The target is a bacterial cyclic nucleotide-binding domain-containing protein.

Target sequence: MNINKDLHNLISEIPVFQGFDAEDTEILSQYLFPKELPMDGIVCKEGQHGSFLSFVVSGKLDIIKTVDNKEVIISTISRGDSLGEMALIDGLTRSATVRACNDSTILILRRDSFNTLLEKHPQVGIKILKGVARLLSLNLRKASAQITTYMTMAQ

Starting binder sequence: DYLDDFLDEMDEYFENEEDREEFRKAFKKFLDRPDLTKADLEEFLEEMSKTPNIKNADDFTDEMDDYWDEYKWRRRQ

Backbone model:
Amino acid sequence: MNINKDLHNLISEIPVFQGFDAEDTEILSQYLFPKELPMDGIVCKEGQHGSFLSFVVSGKLDIIKTVDNKEVIISTISRGDSLGEMALIDGLTRSATVRACNDSTILILRRDSFNTLLEKHPQVGIKILKGVARLLSLNLRKASAQITTYMTMAQ
Amino acid sequence: DYLDDFLDEMDEYFENEEDREEFRKAFKKFLDRPDLTKADLEEFLEEMSKTPNIKNADDFTDEMDDYWDEYKWRRRQ
């Protein structure tokens, strides 16, 4: 797989990297690596230590939580989506299991690699942190809206 | 150095400096071996599991597996 040729197009699709120019993307590319997953492959499990941020290059992955010993699919993500933003920042346990629905490829930015990126290229790191903050803000607004919908339906 | 940065992040899994230094030396020596495979990593991790001072052993193994995936990919480039 030739991830380098597709990287510039992918970066433009990912909200975390909004505002990246070609130099930013080239720098970031030095800290990323791809991982291929077969159908049912696990990216991370709910409750495990989180140490990386991921971006979907191709395929579809389910976000899964366990409720009363039953798996619940919360959402499905695909090319251009990211996951693990909180783990990159705080290193706490994963809030959900992520499992491939089909053959998928993701890009991985490990937390230790991100810390090195922050040291050596702080201007790029700041852009990433702003992107993560914006994404977390949007996700919080979406979750709040969903909670309101569920509360209304229960009445 | 990607390896040194990774090793710094792994310090949290050890209670004392002696165990940290022992791990660092062992893993650097392991990575110097030619033609490493996933089975070789699994043997290394099995030997490390005999060390009673590793905190959060499952998380430690996950971090090692994640680093291994990147290490193998970069060597193919």

Every structure and every change in binding described here is a computational prediction, unconfirmed by measurement.

So here's the deal with asparagine in place of the binder's Glu63, in helix 4: the mutant is predicted to bind about as well as the starting design. The glutamate hydrogen-bonds to His49 and Ser51 in a target loop and leans against His49. The shorter, neutral asparagine gives that up and bonds to the target's Arg110 instead, apparently an even trade. The starting design remains the incumbent.

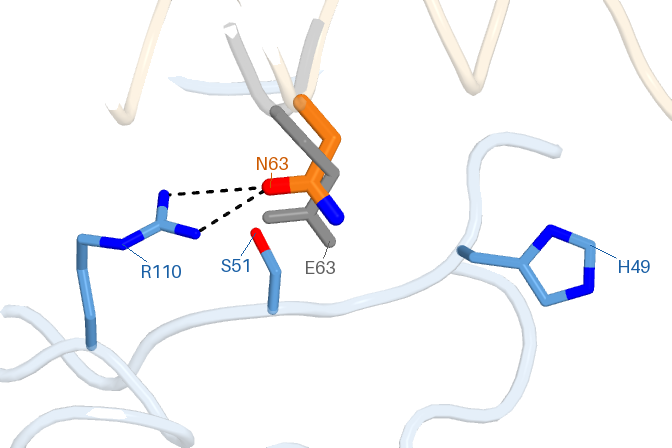
Asparagine in place of Glu63 near target His49, Ser51 and Arg110, with the old side chain gray, the new one orange and target residues blue. Each close-up shows one of several predicted models, with close polar atoms joined by dashes; some don't hold up in repeat predictions, and the text doesn't count them.

Provided methionine is present in place of Glu12, in binder helix 1, the predicted grip on the target holds steady. The glutamate only grazes the target's His49 and Arg111, while the flexible, nonpolar methionine settles against His49. That extra contact brings no clear benefit, and we keep the glutamate.

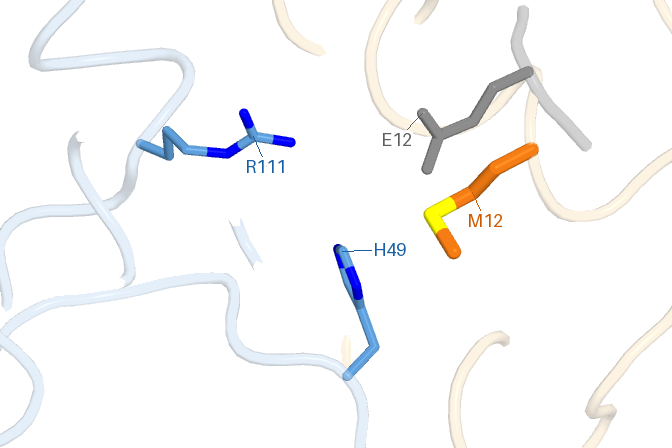
Methionine in place of Glu12, with target His49 and Arg111.

With methionine in place of the binder's Arg74, in helix 4, predicted affinity decreases. Arginine donates a hydrogen bond to the backbone of the target's Gln30, which methionine's side chain cannot do. Losing that bond may be the cause, but the mutant has no reliably modelled position on the target, so its contacts can't tell us. Arginine stays.

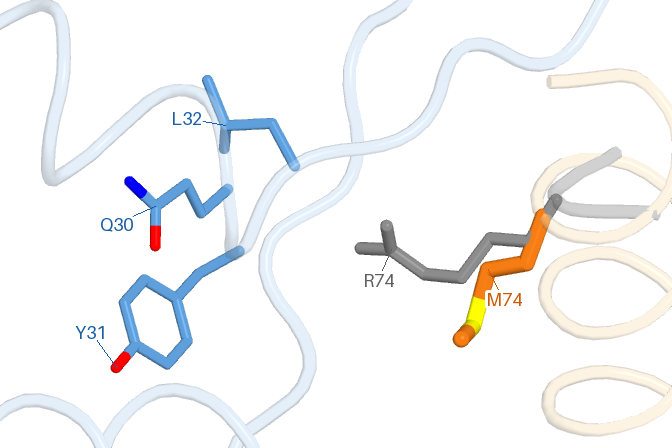
Methionine in place of Arg74, overlaid on the earlier design's pose, with target Gln30, Tyr31 and Leu32.

We assess glutamine in place of the binder's Glu63, and in the model it performs like the incumbent. Glutamine has glutamate's reach without its charge. It keeps the hydrogen bond to the target's Ser51 and bonds to the backbone of His49, though it no longer rests against that residue. As with asparagine, the negative charge seems dispensable here. The incumbent stands.

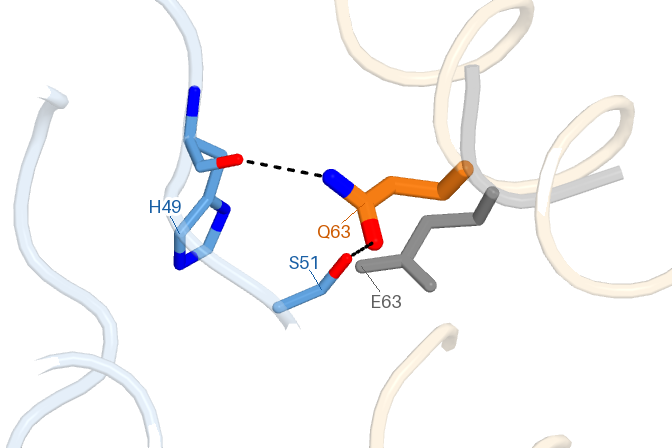
Glutamine in place of Glu63, with target His49 and Ser51.

In the presence of leucine in place of Asp66, in binder helix 4, predicted binding appears enhanced. The aspartate lies against the target's Phe52 alone. Leucine nestles among Phe33, Phe52, Ile108 and Arg110, all on the target's strands. This is a largely greasy patch, and covering it with hydrocarbon probably costs less than stripping water from a charged group. Although binder Glu63 loses its hydrogen bond to target His49, this mutant becomes the incumbent.

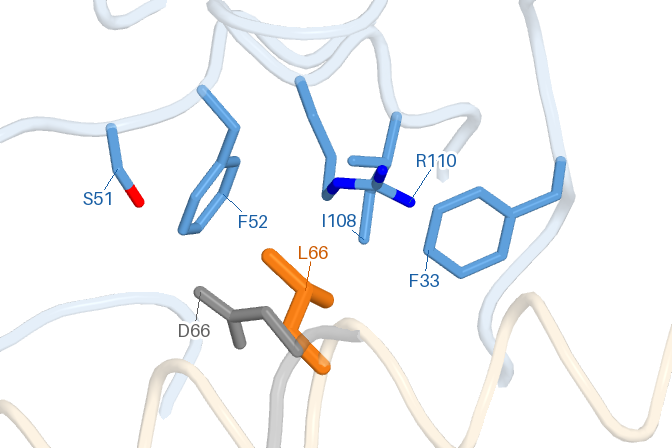
Leucine in place of Asp66, with target Phe33, Ser51, Phe52, Ile108 and Arg110.

Here's the deal with leucine in place of Tyr2, in binder helix 1: it is predicted to bind better. In the incumbent, the tyrosine rests on the target's Thr116. Leucine keeps that contact and adds Tyr31 and Ser113, so the smaller side chain may fit more snugly between these helical residues. Binder Asp5 also comes to lie against target Asp112. We carry Leu2 forward with Leu66.

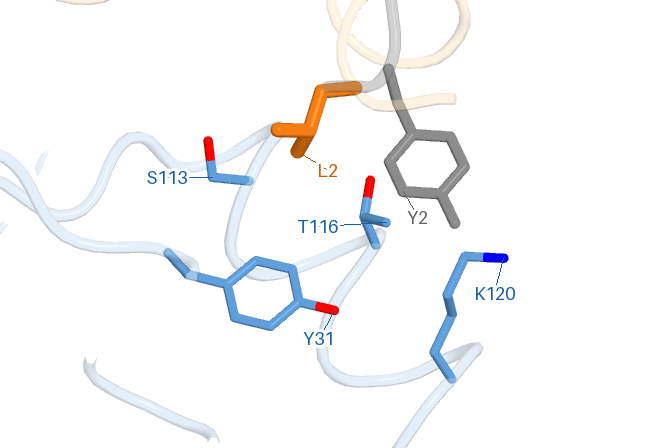
Leucine in place of Tyr2, with target Tyr31, Ser113, Thr116 and Lys120.

Provided asparagine stands in place of Asp1, at the binder's amino terminus, the hold on the target is expected to stay about the same. Either side chain merely brushes the target's Thr116. With so little contact, removing the charge seems to matter little, and we keep the aspartate.

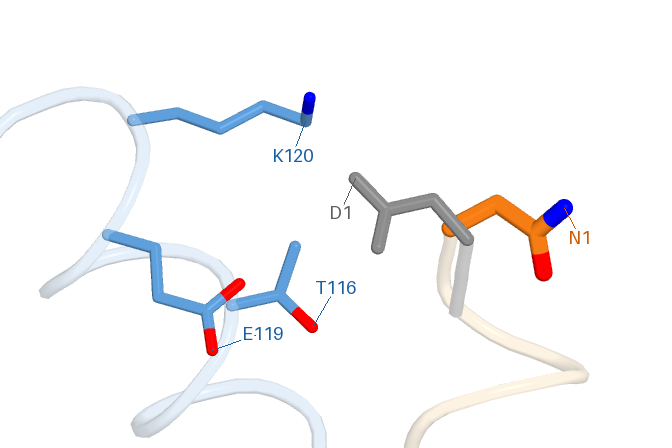
Asparagine in place of Asp1, with target Thr116, Glu119 and Lys120.

For the binder with glutamate in place of Asp1 and tyrosine in place of Leu2, computed affinity falls. Position 1 loses its faint contact with the target's Thr116. The returning tyrosine only skims target Arg110, Asp112, Ser113 and Thr116, whereas leucine sits firmly on Tyr31, Ser113 and Thr116. This agrees with the earlier preference for leucine, though the glutamate may contribute too. Neither mutation is kept.

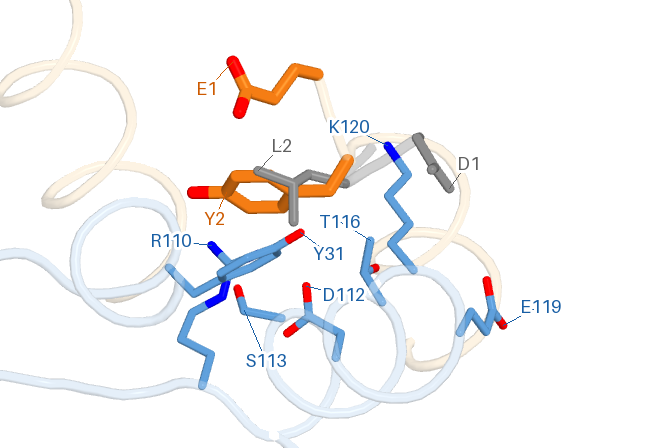
Glutamate in place of Asp1 and tyrosine in place of Leu2, with target Tyr31, Ser113, Thr116 and neighbors.

We assess glutamate in place of Asp69, in binder helix 4, and its predicted binding matches the incumbent's. Both acids form a salt bridge with Lys35 on a target strand, and the longer glutamate also lies along the lysine. A flexible lysine can presumably meet either length. Asp69 stays.

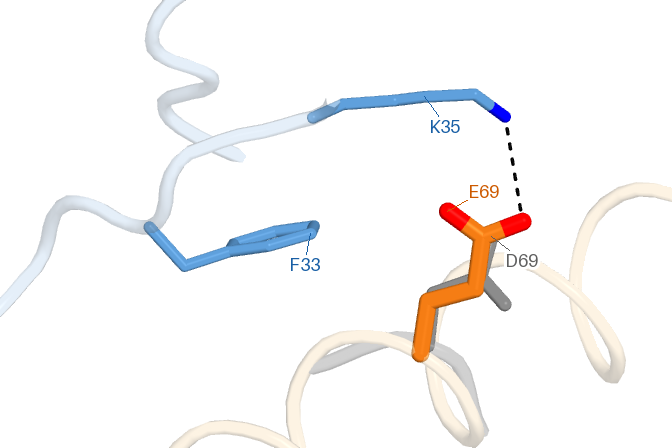
Glutamate in place of Asp69, with target Phe33 and Lys35.

In the presence of arginine in place of Leu66 and phenylalanine in place of Glu70, both in binder helix 4, modelled binding appears diminished. Arginine still touches the target's Phe52, but leaves Phe33 and brings a positive charge close to Arg110. Phenylalanine lies against target Tyr31, Phe33 and Arg110, but cannot keep glutamate's salt bridge to Arg110. Binder Glu63 pairs with that arginine instead, abandoning target Ser51. Either mutation could be responsible, and we drop both.

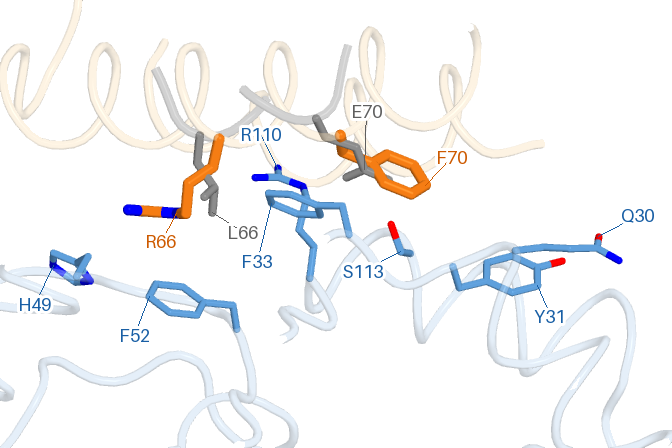
Arginine in place of Leu66 and phenylalanine in place of Glu70, with target Tyr31, Phe33, Phe52, Arg110 and neighbors.

So here's the deal with serine in place of the binder's Arg74: it is predicted to bind worse. The arginine now hydrogen-bonds to the backbone of both Gln30 and Leu32 on the target, while serine makes no lasting contact. Binder Leu2 also slips off target Tyr31. Methionine has length and serine can donate a hydrogen bond, but this site seems to need both properties together. We keep arginine.

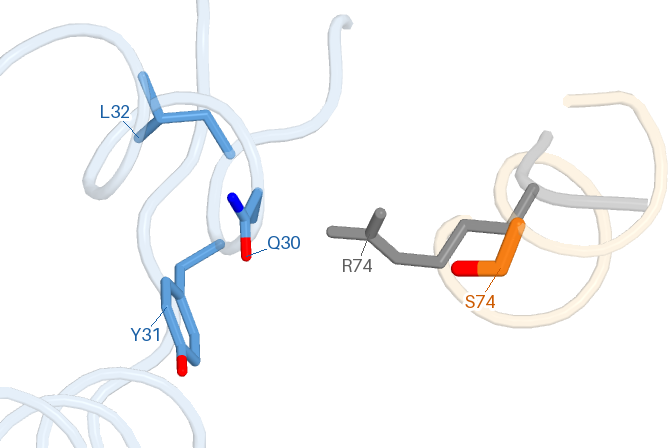
Serine in place of Arg74, with target Gln30, Tyr31 and Leu32.

Provided lysine is present in place of Arg20, in binder helix 2, the predicted hold is essentially unchanged. Neither side chain engages the target consistently, and the positive charge is preserved, so the interface has little to respond to. The incumbent stays.

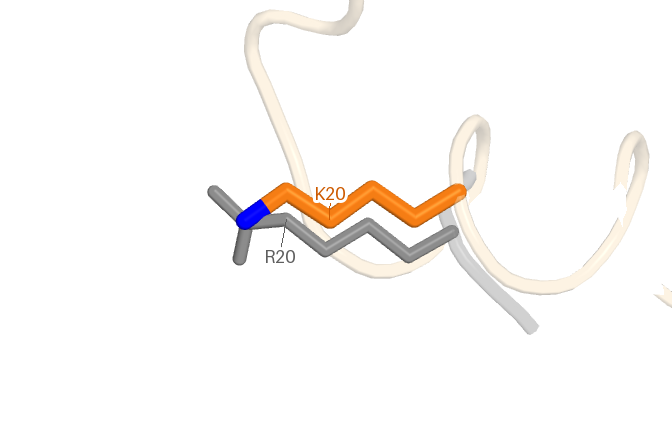
Lysine in place of Arg20, with no target residue near enough to draw.

With asparagine in place of Asp62 and aspartate in place of Glu63, both in binder helix 4, predicted affinity increases. Position 62 goes from a hydrogen bond with the target's Gln48 to a glancing contact. The shorter acid at 63 still bonds to target Ser51, and binder Asp59 gains a hydrogen bond to the backbone of target His49. The helix may sit better against this loop, but we can't credit either mutation alone. Both join the incumbent.

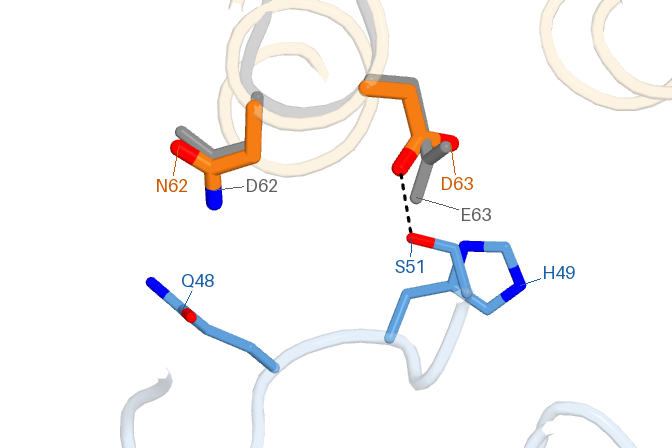
Asparagine in place of Asp62 and aspartate in place of Glu63, with target Gln48, His49 and Ser51.

We assess leucine in place of the binder's Glu12, and it is predicted to perform like the incumbent. By now the glutamate hydrogen-bonds to the target's His49, which leucine only grazes, while binder Glu9 gains contact with target Arg111. Taken with the methionine mutant, this suggests that little depends on how position 12 meets the histidine. Glu12 remains.

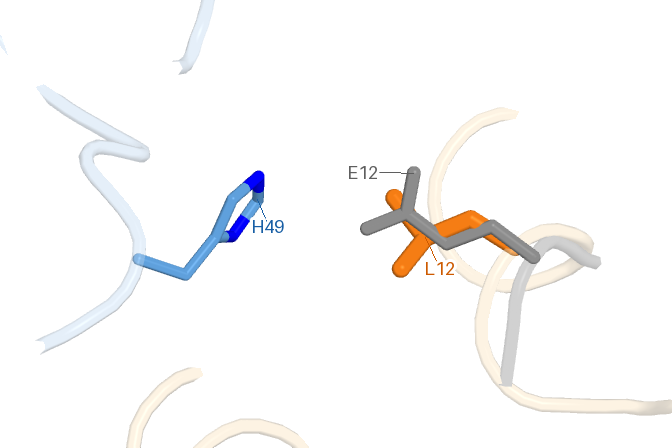
Leucine in place of Glu12, with target His49.

In the presence of proline in place of the binder's Asp1 and isoleucine in place of its Leu2, computed binding appears unaffected. Proline loses aspartate's light contacts with the target's Thr116 and Lys120. Isoleucine, which branches closer to the backbone than leucine, gives up target Tyr31, Ser113 and Thr116 and just brushes Asp112. The contacts don't explain why this costs so little, and they caution us against treating Leu2's packing as essential. Neither mutation is adopted.

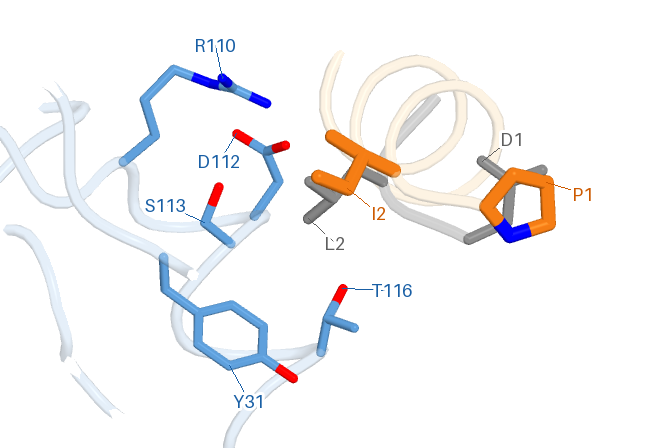
Proline in place of Asp1 and isoleucine in place of Leu2, with target Tyr31, Asp112, Ser113, Thr116 and Arg110.

Here's the deal with histidine in place of Leu66 and phenylalanine in place of Tyr67, in binder helix 4: the mutant is predicted to bind far worse. Histidine keeps contact with the target's Phe52 and Arg110 but loses Phe33 and Ile108. Phenylalanine rests on Arg110 just as tyrosine does, and binder Leu2 comes away from the target. A polar ring on the greasy patch is the likelier culprit, given how aspartate and arginine fare there, though the missing tyrosine hydroxyl could matter too. The incumbent stands.

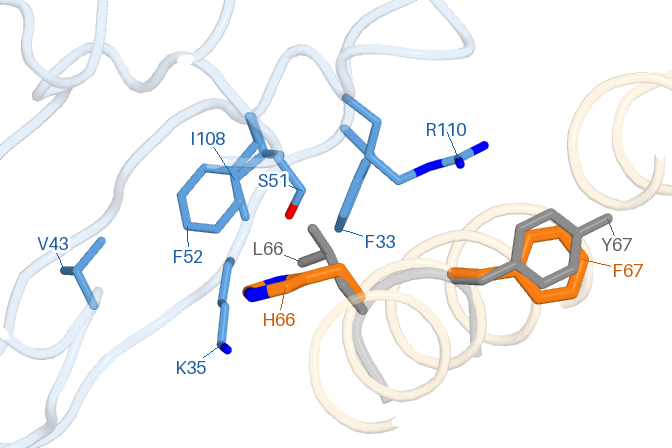
Histidine in place of Leu66 and phenylalanine in place of Tyr67, with target Phe33, Phe52, Ile108, Arg110 and neighbors.

Provided glycine is present in place of Asp5, in binder helix 1, the predicted hold tightens. The aspartate hydrogen-bonds to the target's Thr116 and lies against it, but also sits near the negatively charged Glu119. Glycine, with no side chain, hardly meets target Asp112 or Thr116. Binder Leu2 also loses target Thr116, and binder Glu12 its bond to target His49. Since contacts are lost, relief of charge repulsion is a plausible reason for the gain. We keep the glycine.

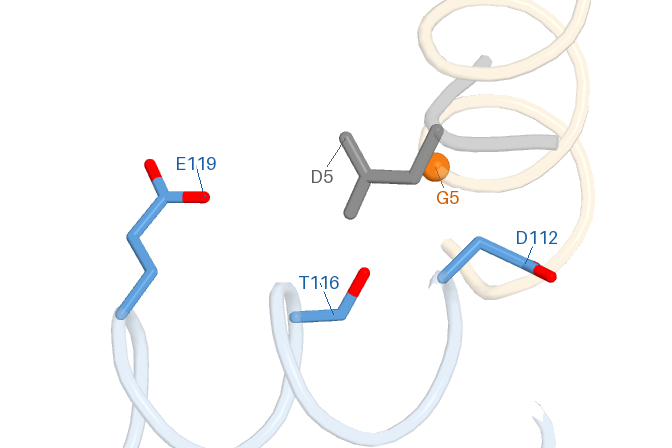
Glycine in place of Asp5, with target Asp112, Thr116 and Glu119.

That mutant is the best design overall, carrying Leu2, Gly5, Asn62, Asp63 and Leu66. It is predicted to bind far better than the starting design, with a confidently modelled interface.

Final binder sequence: DLLDGFLDEMDEYFENEEDREEFRKAFKKFLDRPDLTKADLEEFLEEMSKTPNIKNADDFTNDMDLYWDEYKWRRRQ

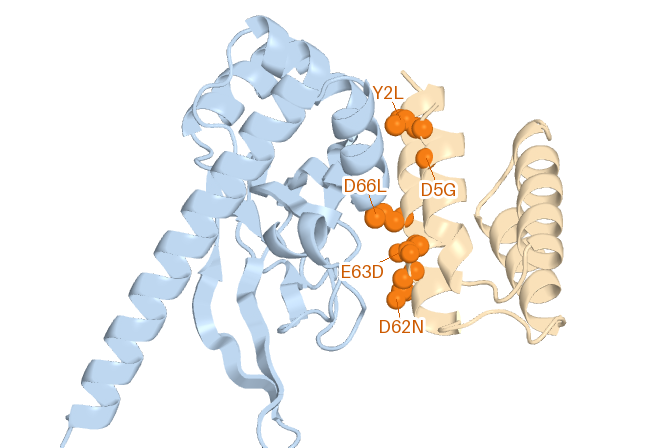
The final complex, with the target pale blue, the binder pale orange and side chains that differ from the start as orange spheres.

So what does this target want? The predictions favor a binder whose helix 4 puts a nonpolar side chain, here Leu66, against the target's Phe33, Phe52, Ile108 and Arg110. They also favor a long hydrogen-bond donor, Arg74, reaching the backbone of target Gln30 and Leu32. At position 63 several polar side chains serve, with aspartate alongside Asn62 doing best, and either acid at 69 can meet target Lys35. In helix 1, they favor leucine over tyrosine at position 2 and glycine over aspartate at 5, while positions 1, 12 and 20 tolerate the changes tried.

Other modelled contacts persist without being tested individually. Binder Glu9 and Glu70 form salt bridges with target Arg111 and Arg110, respectively. Binder Asp59 meets target His49, Tyr67 rests on target Arg110, and Trp73 covers target Phe33 and Pro34.

The predictions argue against charged or polar side chains at binder position 66, against replacing Arg74 with something short or nonpolar, and probably against an acid facing the target's Glu119.